# Shaping a nanobody against a BFN domain-containing protein

The target is a BFN domain-containing protein from Thermoprotei.

Target sequence, possibly one domain of the protein: MVRYLKAELVGLLETVDSYGQVVGIMLIGAEEWGDKAVPIIIGAAETLSIKKGMGEIDFPRPLSHDLFIDILEALGATVEKVTIDALVSSTYTATVYIKDKDGKTHSFDARPSDAVALAVRVNAPIFIADNLEKYAEDLRKYIPPPSGKVTEE

Starting nanobody, numbered sequentially rather than by an antibody scheme: QVQLVESGGGLVQAGGSLRLSCAASGFTDRIKLLAWFRRAPGKEREFVAAILRNFPFSFYTDSVKGRFTISRDHAKNTVSLQMNSLRPEDTAVYYCAAARLLTSEAEKYHYWGQGTRVTVSA

Structure prediction before any mutation:
């Protein structure tokens, strides 16, 4: 039986992969994990979307996740919660739970990046499977030194 | 509307201690991080310490580790910086700041207090 923990997006970093492409790292923390969080690599477009949803940037055009939320609201539906469920073949999986206008809940398989992009826009709760703690890393590994002290790794 | 108001600055002899406080109000659920920055005369703002709002995680710049302690009080919605073993190099205006996500980069902090002056005399 998989137990779920209340979680939060505590960090969102940009880096460059081996091909020179910008990618993001979502850091998903849980109170039970203290100073550790699960790092999830995500694409540049999803990183941009999460930044916009968090209010970190002013991006003037609606992104796909903005449109999804607008459509849900127009239909009387809400994002009830999202879960980060498992790591399968090097790919993290997530679920988005949507409550429709009649109060019925529907679940949809999703990438964690898309689930989080939706959740942050409406402040929906995020949960993470407790057995993913084995992939959690010390948050200090992801905080660069203050200006003028760049760590090369 | 987010407001951050610092207090506790002053003049202190080297080796002494001060405790800074920051009263915070108007926070949204998206604000996750509270921090202290400082600006010494003639220098740019530098990161001092930060603490997550909802998690027991804090981190410090190297020059203050072991001497400074950041803490929070959920009931009063305040963040404090206990500064021990003060040195003349710690002389600066200290600013309370808030961000939505984990960072030590000043440009990612969207909310700032007015600052409180700390002077450490030799």
């Amino acid at each position: 039986m998989v137990r779920y923990l209340k979680a939060e997006l505590v960090g969102l970093l940009e880096t460059v992969d081996s091909y020179g492409q910008v990618v993001g790292i979502m850091l998903i923390g849980a109170e039970e994990w203290g100073d550790k969080a699960v790092p999830i690599i995500i694409g540049a477009a999803e990183t941009l979307s999460i930044k916009k949803g968090m209010g970190e940037i002013d991006f003037p055009r609606p992104l796909s996740h903005d449109l999804f939320i607008d459509i849900l609201e127009a239909l009387g539906a809400t994002v009830e919660k999202v879960t980060i469920d498992a790591l399968v073949s090097s790919t993290y999986t997530a679920t988005v739970y949507i409550k429709d206008k009649d109060g019925k809940t529907h679940s949809f398989d999703a990438r964690p990046s898309d689930a989080v992009a939706l959740a942050v826009r409406v402040n929906a709760p995020i949960f993470i499977a407790d057995n993913l703690e084995k992939y959690a890393e010390d948050l200090r590994k992801y905080i660069p030194p203050p200006s003028g002290k760049v760590t090369e790794e | 509307q987010v407001q951050l108001v610092e207090s506790g600055g002053g003049l202190v002899q080297a080796g002494g201690s001060l405790r800074l406080s920051c009263a915070a109000s108007g926070f949204t659920d998206r604000i996750k991080l509270l921090a202290w920055f400082r600006r010494a005369p003639g220098k740019e703002r530098e990161f001092v310490a930060a603490i997550l709002r909802n998690f027991p995680f804090s981190f410090y710049t190297d020059s203050v580790k072991g001497r400074f302690t950041i803490s929070r009080d959920h009931a009063k919605n305040t963040v404090s910086l206990q500064m021990n073993s003060l040195r003349p190099e710690d002389t600066a205006v200290y600013y309370c700041a808030a961000a939505r996500l984990l960072t030590s980069e000043a440009e990612k902090y969207h909310y700032w207090g007015q600052g409180t002056r700390v002077t450490v005399s030799a």

Every structure and outcome here is computed, not measured.

## Variant 1

Q: Does Phe57→Glu + Ser104→Val help or harm the nanobody's predicted binding?

A: It harms it greatly. In the starting design, Phe57 of CDR2 rests against target Asp35, Leu139 and Arg140, while Ser104 of CDR3 hydrogen-bonds to the backbone of target Pro144. The variant cannot be placed reliably. Glutamate may be repelled by Asp35, and valine has no hydroxyl to offer, so either could be responsible. The starting design remains the running best.

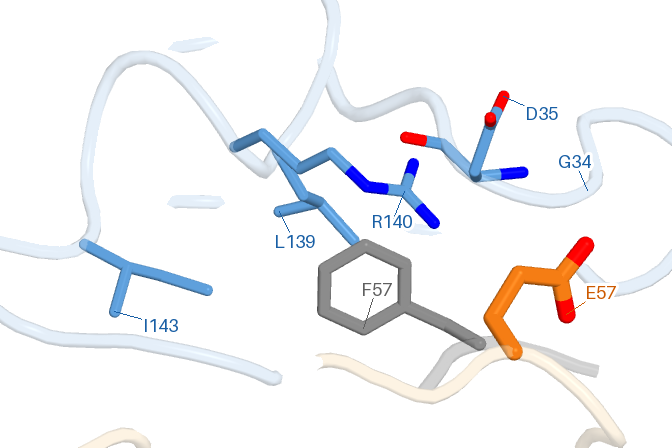
Phe57→Glu laid onto the earlier pose near target Asp35, Leu139 and Arg140, with the old side chain gray, the new one orange and target residues blue. In every panel, a dashed line is a polar contact in that particular model; a bond that most other predictions lack is treated as absent in the text.

## Variant 2

Q: Compare Ser58→Gln + Leu101→Tyr with the running best: which is predicted to bind more tightly?

A: The running best, by far. Binder Leu101 nestles among target Leu9, Val10, Gly11, Leu12 and Met54, and binder Ser58 bonds to target Arg140 through its own backbone. No trustworthy pose emerges afterward. Tyrosine may be too large and polar for the leucine's site, though the glutamine could also contribute.

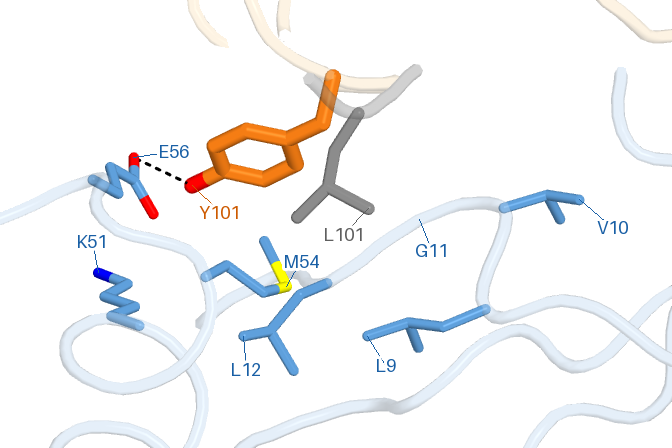
Leu101→Tyr beside target Leu9, Val10, Leu12 and Met54.

## Variant 3

Q: Would Arg100→Glu + His110→Tyr tighten or loosen the modelled grip on the target?

A: Loosen it sharply. In CDR3, Arg100 hydrogen-bonds to the backbone of target Met54 and Gly55 and lies against target Glu56, which binder His110 only grazes. The new contacts are uncertain. A glutamate facing backbone carbonyls and another acid is a plausible cause, but this pair does not separate the mutations.

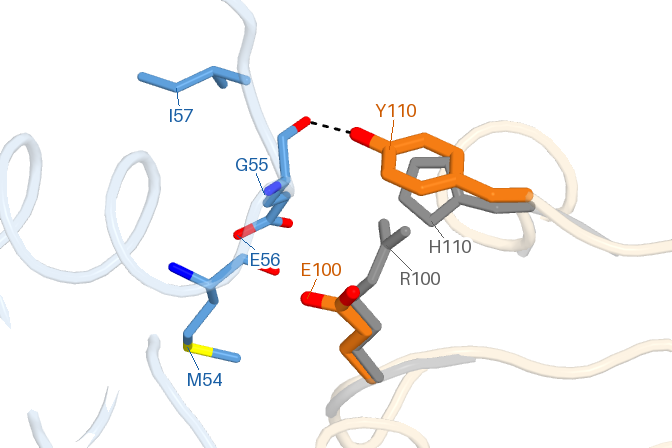
Arg100→Glu + His110→Tyr near target Met54, Gly55 and Glu56.

## Variant 4

Q: Is Phe59→Ile expected to help or harm binding?

A: Harm it. Phe59 in CDR2 leans on target Ile143, whereas isoleucine hardly reaches that residue. Both side chains are hydrophobic, so the ring's reach and broad face probably matter here.

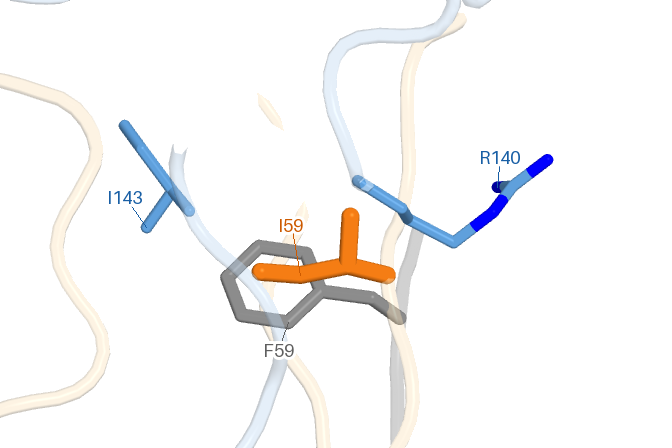
Phe59→Ile with target Arg140 and Ile143.

## Variant 5

Q: Which has the tighter computed binding, Ser58→Tyr + Leu102→Val or the running best?

A: The running best, by a wide margin. Leu102 in CDR3 pairs its backbone with that of target Val10 and sets its side chain against target Leu139 and Ile143. The variant has no dependable placement. Valine may fall short of those hydrophobic partners, or tyrosine may disturb the binder's backbone bond to target Arg140.

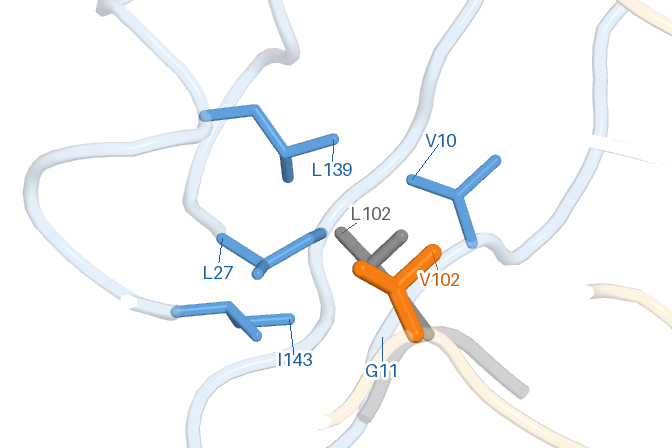
Leu102→Val among target Val10, Leu139 and Ile143.

## Variant 6

Q: Would Phe55→Pro tighten or loosen the predicted grip?

A: Loosen it severely. Phe55 in CDR2 covers target Glu8, Val10, Gly29, Ala30 and Glu31. With proline, the binding arrangement becomes unclear. Proline offers less surface and restricts the backbone, so it may both uncover this patch and reshape the loop.

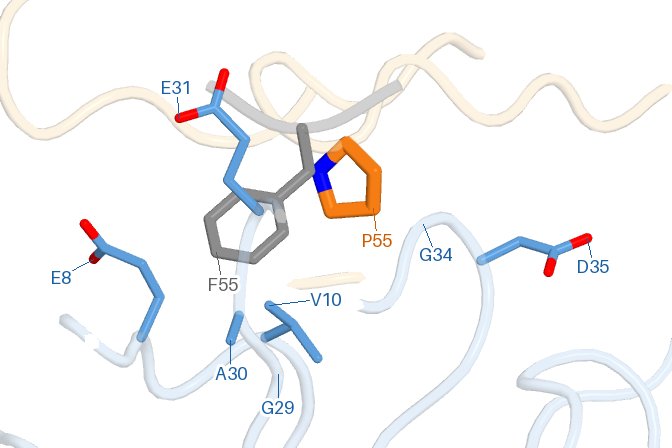
Phe55→Pro facing target Glu8, Val10 and Gly29 through Glu31.

## Variant 7

Q: Does Leu102→Ile help or harm binding in the prediction?

A: It harms it. Leucine's backbone bond to target Val10 and its packing against target Leu139 and Ile143 give way to an uncertain pose. Isoleucine is the same size but, like valine, branches next to the backbone, which suggests that this site is sensitive to shape.

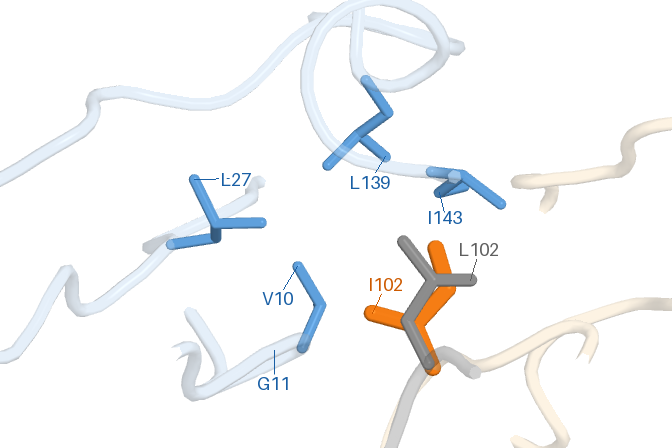
Leu102→Ile with target Val10, Leu139 and Ile143.

## Variant 8

Q: Set Phe59→Arg + Ser104→Phe beside the running best: which is expected to bind more tightly?

A: The running best, and by a lot. The mutations replace the ring that meets target Ile143 and the serine that bonds to target Pro144, and no reliable complex results. Charge on a hydrophobic surface, or bulk in place of a small hydroxyl group, could explain the loss.

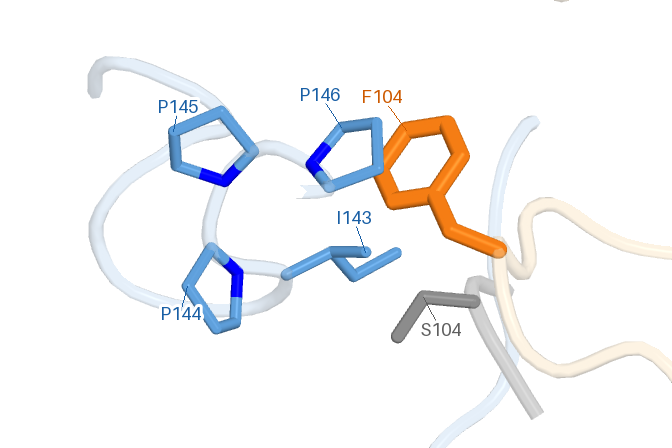
Ser104→Phe alongside target Ile143 through Pro146.

## Variant 9

Q: Would Ser104→Trp alone tighten or loosen the computed grip?

A: Loosen it greatly. This isolates binder position 104, where one change is enough to leave the pose in doubt. Tryptophan probably cannot reproduce serine's bond to the backbone of target Pro144, and it may crowd that proline-rich loop.

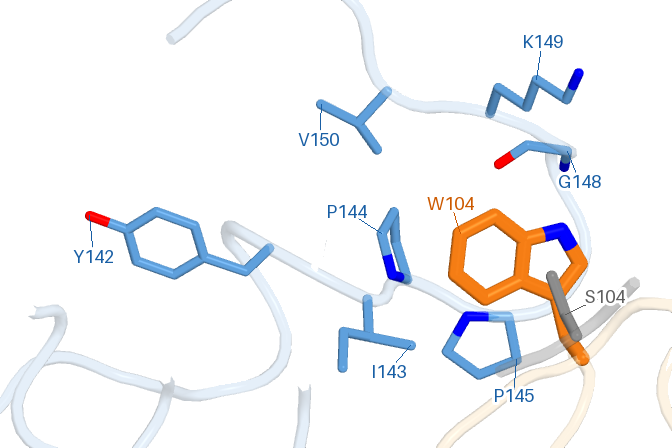
Ser104→Trp near target Ile143, Pro144, Pro145 and Val150.

## Variant 10

Q: Plainly, does Leu101→Pro + Ser104→Pro help or harm predicted binding?

A: It harms it badly. The binder gives up the leucine that packs around target Val10 and Met54, along with the serine bonded to target Pro144. What replaces those contacts is unresolved. The prolines may also distort CDR3 on either side of binder Leu102.

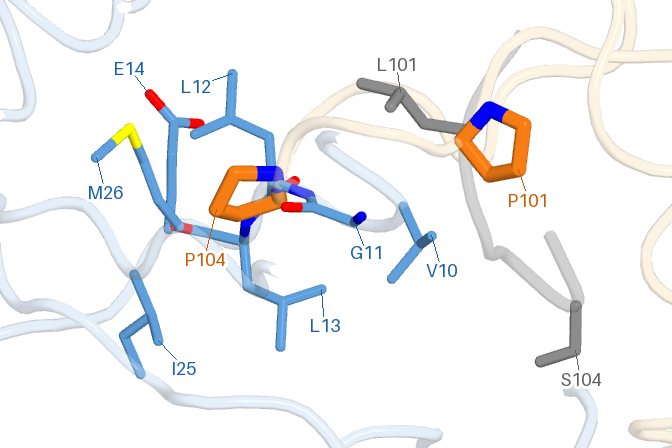
Leu101→Pro + Ser104→Pro laid onto the earlier pose, with target Val10 through Glu14.

## Variant 11

Q: Compare Arg30→Lys with the running best: which binds more tightly in the model?

A: The Arg30→Lys variant, which becomes the running best. At this CDR1 position, arginine and lysine both hydrogen-bond to the backbone of target Gly53 and Val120 and lie against target Met54. The positive charge is kept, and the unchanged contacts do not explain the gain.

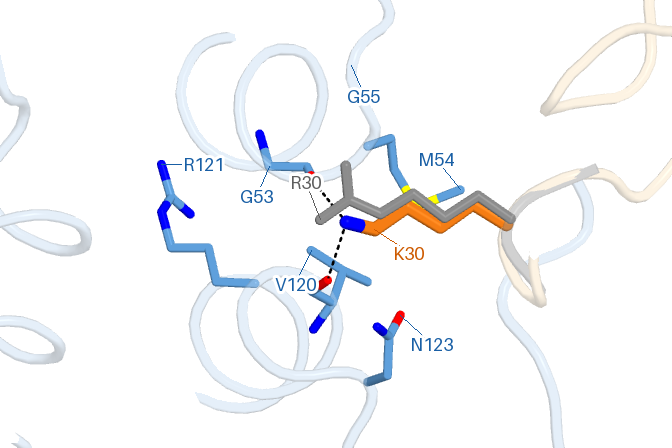
Arg30→Lys beside target Gly53, Met54 and Val120.

## Variant 12

Q: Would Asn54→Asp be expected to tighten or loosen the grip?

A: Loosen it drastically. Asn54 in CDR2 hydrogen-bonds to target Glu8, and the aspartate variant finds no convincing pose. The shape barely changes, but an amide donor becomes a negative charge facing another acid, so repulsion is a likely cause.

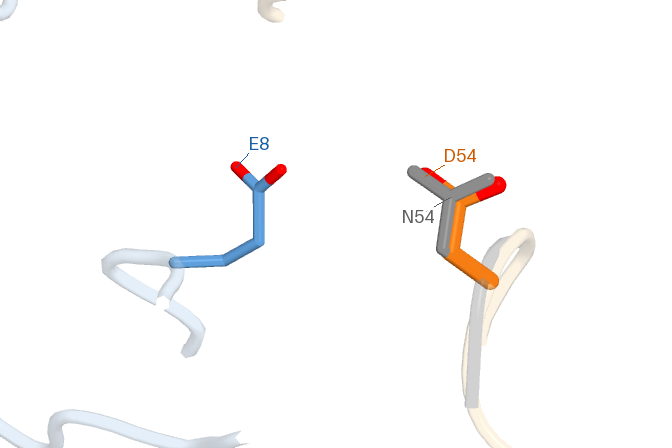
Asn54→Asp opposite target Glu8.

## Variant 13

Q: Does Phe55→Leu + His110→Tyr help or harm modelled binding?

A: It helps, and both mutations join Lys30 in the running best. Binder Leu55 covers the same patch as phenylalanine, target Glu8, Val10 and Gly29 through Glu31, so an aromatic ring seems unnecessary. Where binder His110 only brushes target Gly55 and Glu56, tyrosine hydrogen-bonds to the Glu56 backbone.

Elsewhere, binder Lys32 gains packing against target Leu9, and binder Pro56 against target Glu31. Because the mutations arrive together, neither can take the credit alone.

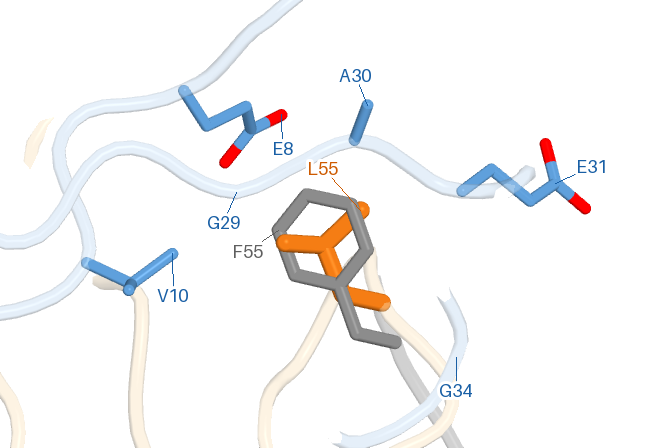
Phe55→Leu against target Glu8, Val10 and Gly29 through Glu31.

## Variant 14

Q: Which is predicted to bind more tightly, Lys30→Glu + Pro56→His or the running best?

A: The running best, by a long way. There, binder Lys30 packs against target Met54 and bonds to the backbone of target Val120. Glutamate loses the bond and scarcely meets Met54. Binder Pro56 sits against target Glu31 and Gly34, which histidine only skims. A new contact between binder Leu101 and target Leu12 does not compensate. The backbone carbonyl probably prefers a positive donor, though both mutations weaken contacts.

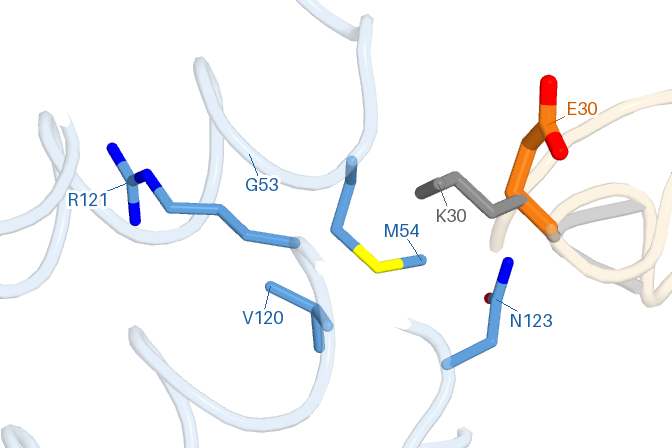
Lys30→Glu near target Gly53, Met54 and Val120.

## Variant 15

Q: Would Arg100→Gly + Leu101→Ile tighten or loosen the predicted hold?

A: Loosen it greatly, leaving no credible pose. Glycine removes the side chain that reaches target Met54, Gly55 and Glu56, and may make CDR3 floppier. Isoleucine may fit less well than leucine against target Leu9 through Gly11. Their shares of the loss are unknown.

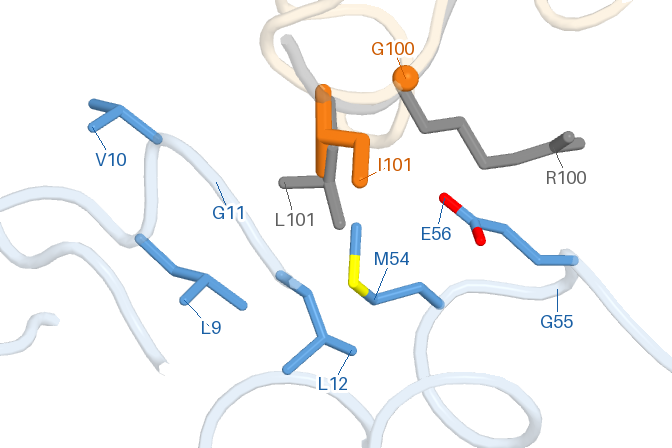
Arg100→Gly + Leu101→Ile with target Leu9 through Leu12 and Met54 through Glu56.

## Variant 16

Q: Does Tyr110→Lys help or harm computed binding?

A: Neither, really, so the running best keeps Tyr110. Lysine loses the bond to the backbone of target Glu56 and makes only glancing contact, while binder Lys32 loses its packing against target Leu9. Those contacts may be dispensable, or lysine's charge near Glu56 may offset their loss.

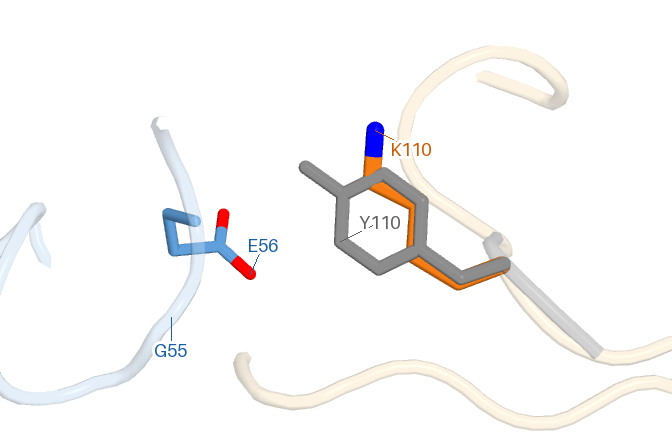
Tyr110→Lys beside target Gly55 and Glu56.

## Variant 17

Q: Compare Arg100→His + Ala106→Pro with the running best: which has the tighter predicted binding?

A: The variant does, and both mutations are carried forward. Binder His100 keeps the bond to the backbone of target Met54 and the packing against target Gly55 and Glu56. It gives up arginine's bond to Gly55 and packing against Met54, but adds a hydrogen bond to Glu56. Farther along CDR3, Ala106 has no consistent partner, whereas proline rests on target Pro146.

Binder Asp29 also gains contact with target Asn123, while binder Pro56 leaves target Gly34. The new bond, the proline packing or a stiffer loop could each contribute.

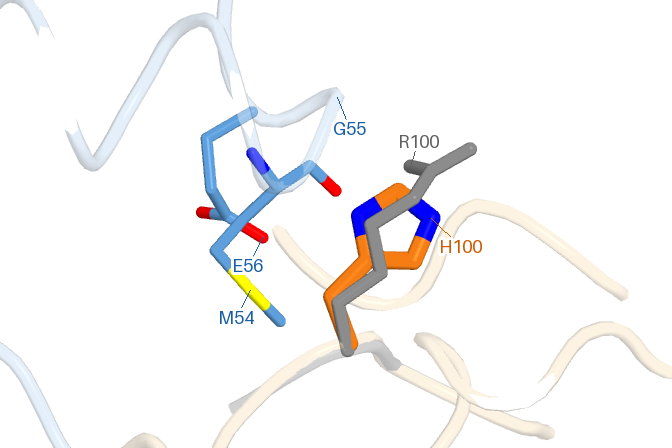
Arg100→His facing target Met54, Gly55 and Glu56.

## Variant 18

Q: Would Phe57→Asp + Ser58→Glu tighten or loosen the modelled grip?

A: Loosen it sharply, so neither mutation is kept. Binder Asp57 still touches target Leu139 and bonds to the backbone of target Asp35, but lacks the ring's packing against Asp35 and target Arg140. Binder Glu58 retains the backbone bond to Arg140.

Other contacts shift too. Binder Lys30 gains a bond to target Asn123, binder Phe59 trades target Pro145 and Pro146 for Arg140, and binder Leu55 loses target Val10. The new hydrogen bonds apparently cannot repay the lost packing, and added negative charge near Asp35 may cost more still.

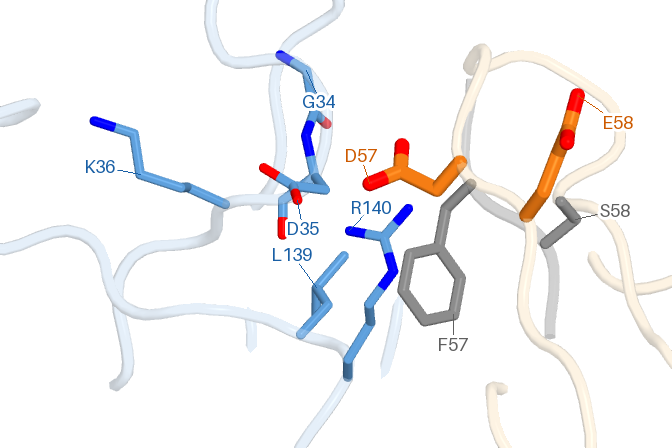
Phe57→Asp + Ser58→Glu near target Asp35, Leu139 and Arg140.

## What the predictions favor

The best design overall is variant 17, carrying Arg30→Lys + Phe55→Leu + Arg100→His + Ala106→Pro + His110→Tyr. It is predicted to bind far better than the starting nanobody, and its interface is modelled with confidence.

Final sequence: QVQLVESGGGLVQAGGSLRLSCAASGFTDKIKLLAWFRRAPGKEREFVAAILRNLPFSFYTDSVKGRFTISRDHAKNTVSLQMNSLRPEDTAVYYCAAAHLLTSEPEKYYYWGQGTRVTVSA

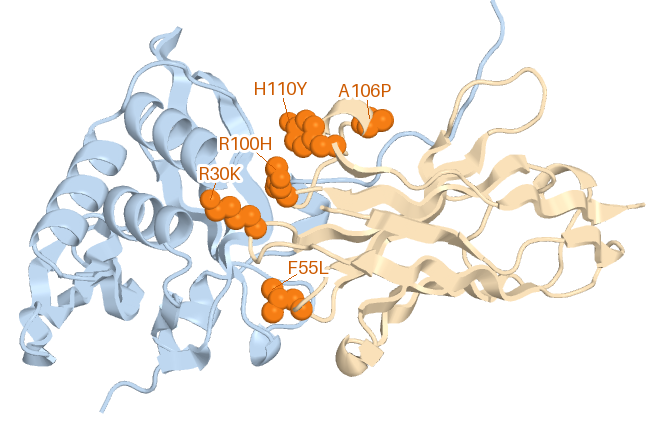
The whole final complex, with the target pale blue, the binder pale orange and side chains that differ from the start as orange spheres.

The predictions favor a hydrophobic center in CDR3, with Leu101 against target Leu9 through Gly11 and Met54, and Leu102 pairing with the backbone of target Val10 while touching target Leu139 and Ile143. CDR2 extends that surface with leucine or phenylalanine at 55, Phe57 against target Leu139 and Arg140, and Phe59 joining framework Phe47 on target Pro145 and Pro146. Along that proline-rich stretch, the binder does best with a small donor, Ser104, and accommodates Pro106.

Around this center, the favored binder offers donors and positive charges to the target's carbonyls and acids: Lys30 to the Gly53 backbone, Lys32 to Glu8, and His100 and Lys108 to Glu56. Binder position 110 accepts tyrosine or lysine about equally.

The predictions most directly disfavor aspartate at binder position 54, proline at 55, isoleucine at 59 or 102, and tryptophan at 104. Acids at 30, 57, 58 and 100, and replacements for Leu101, also look worth avoiding, although that evidence comes only from paired mutations.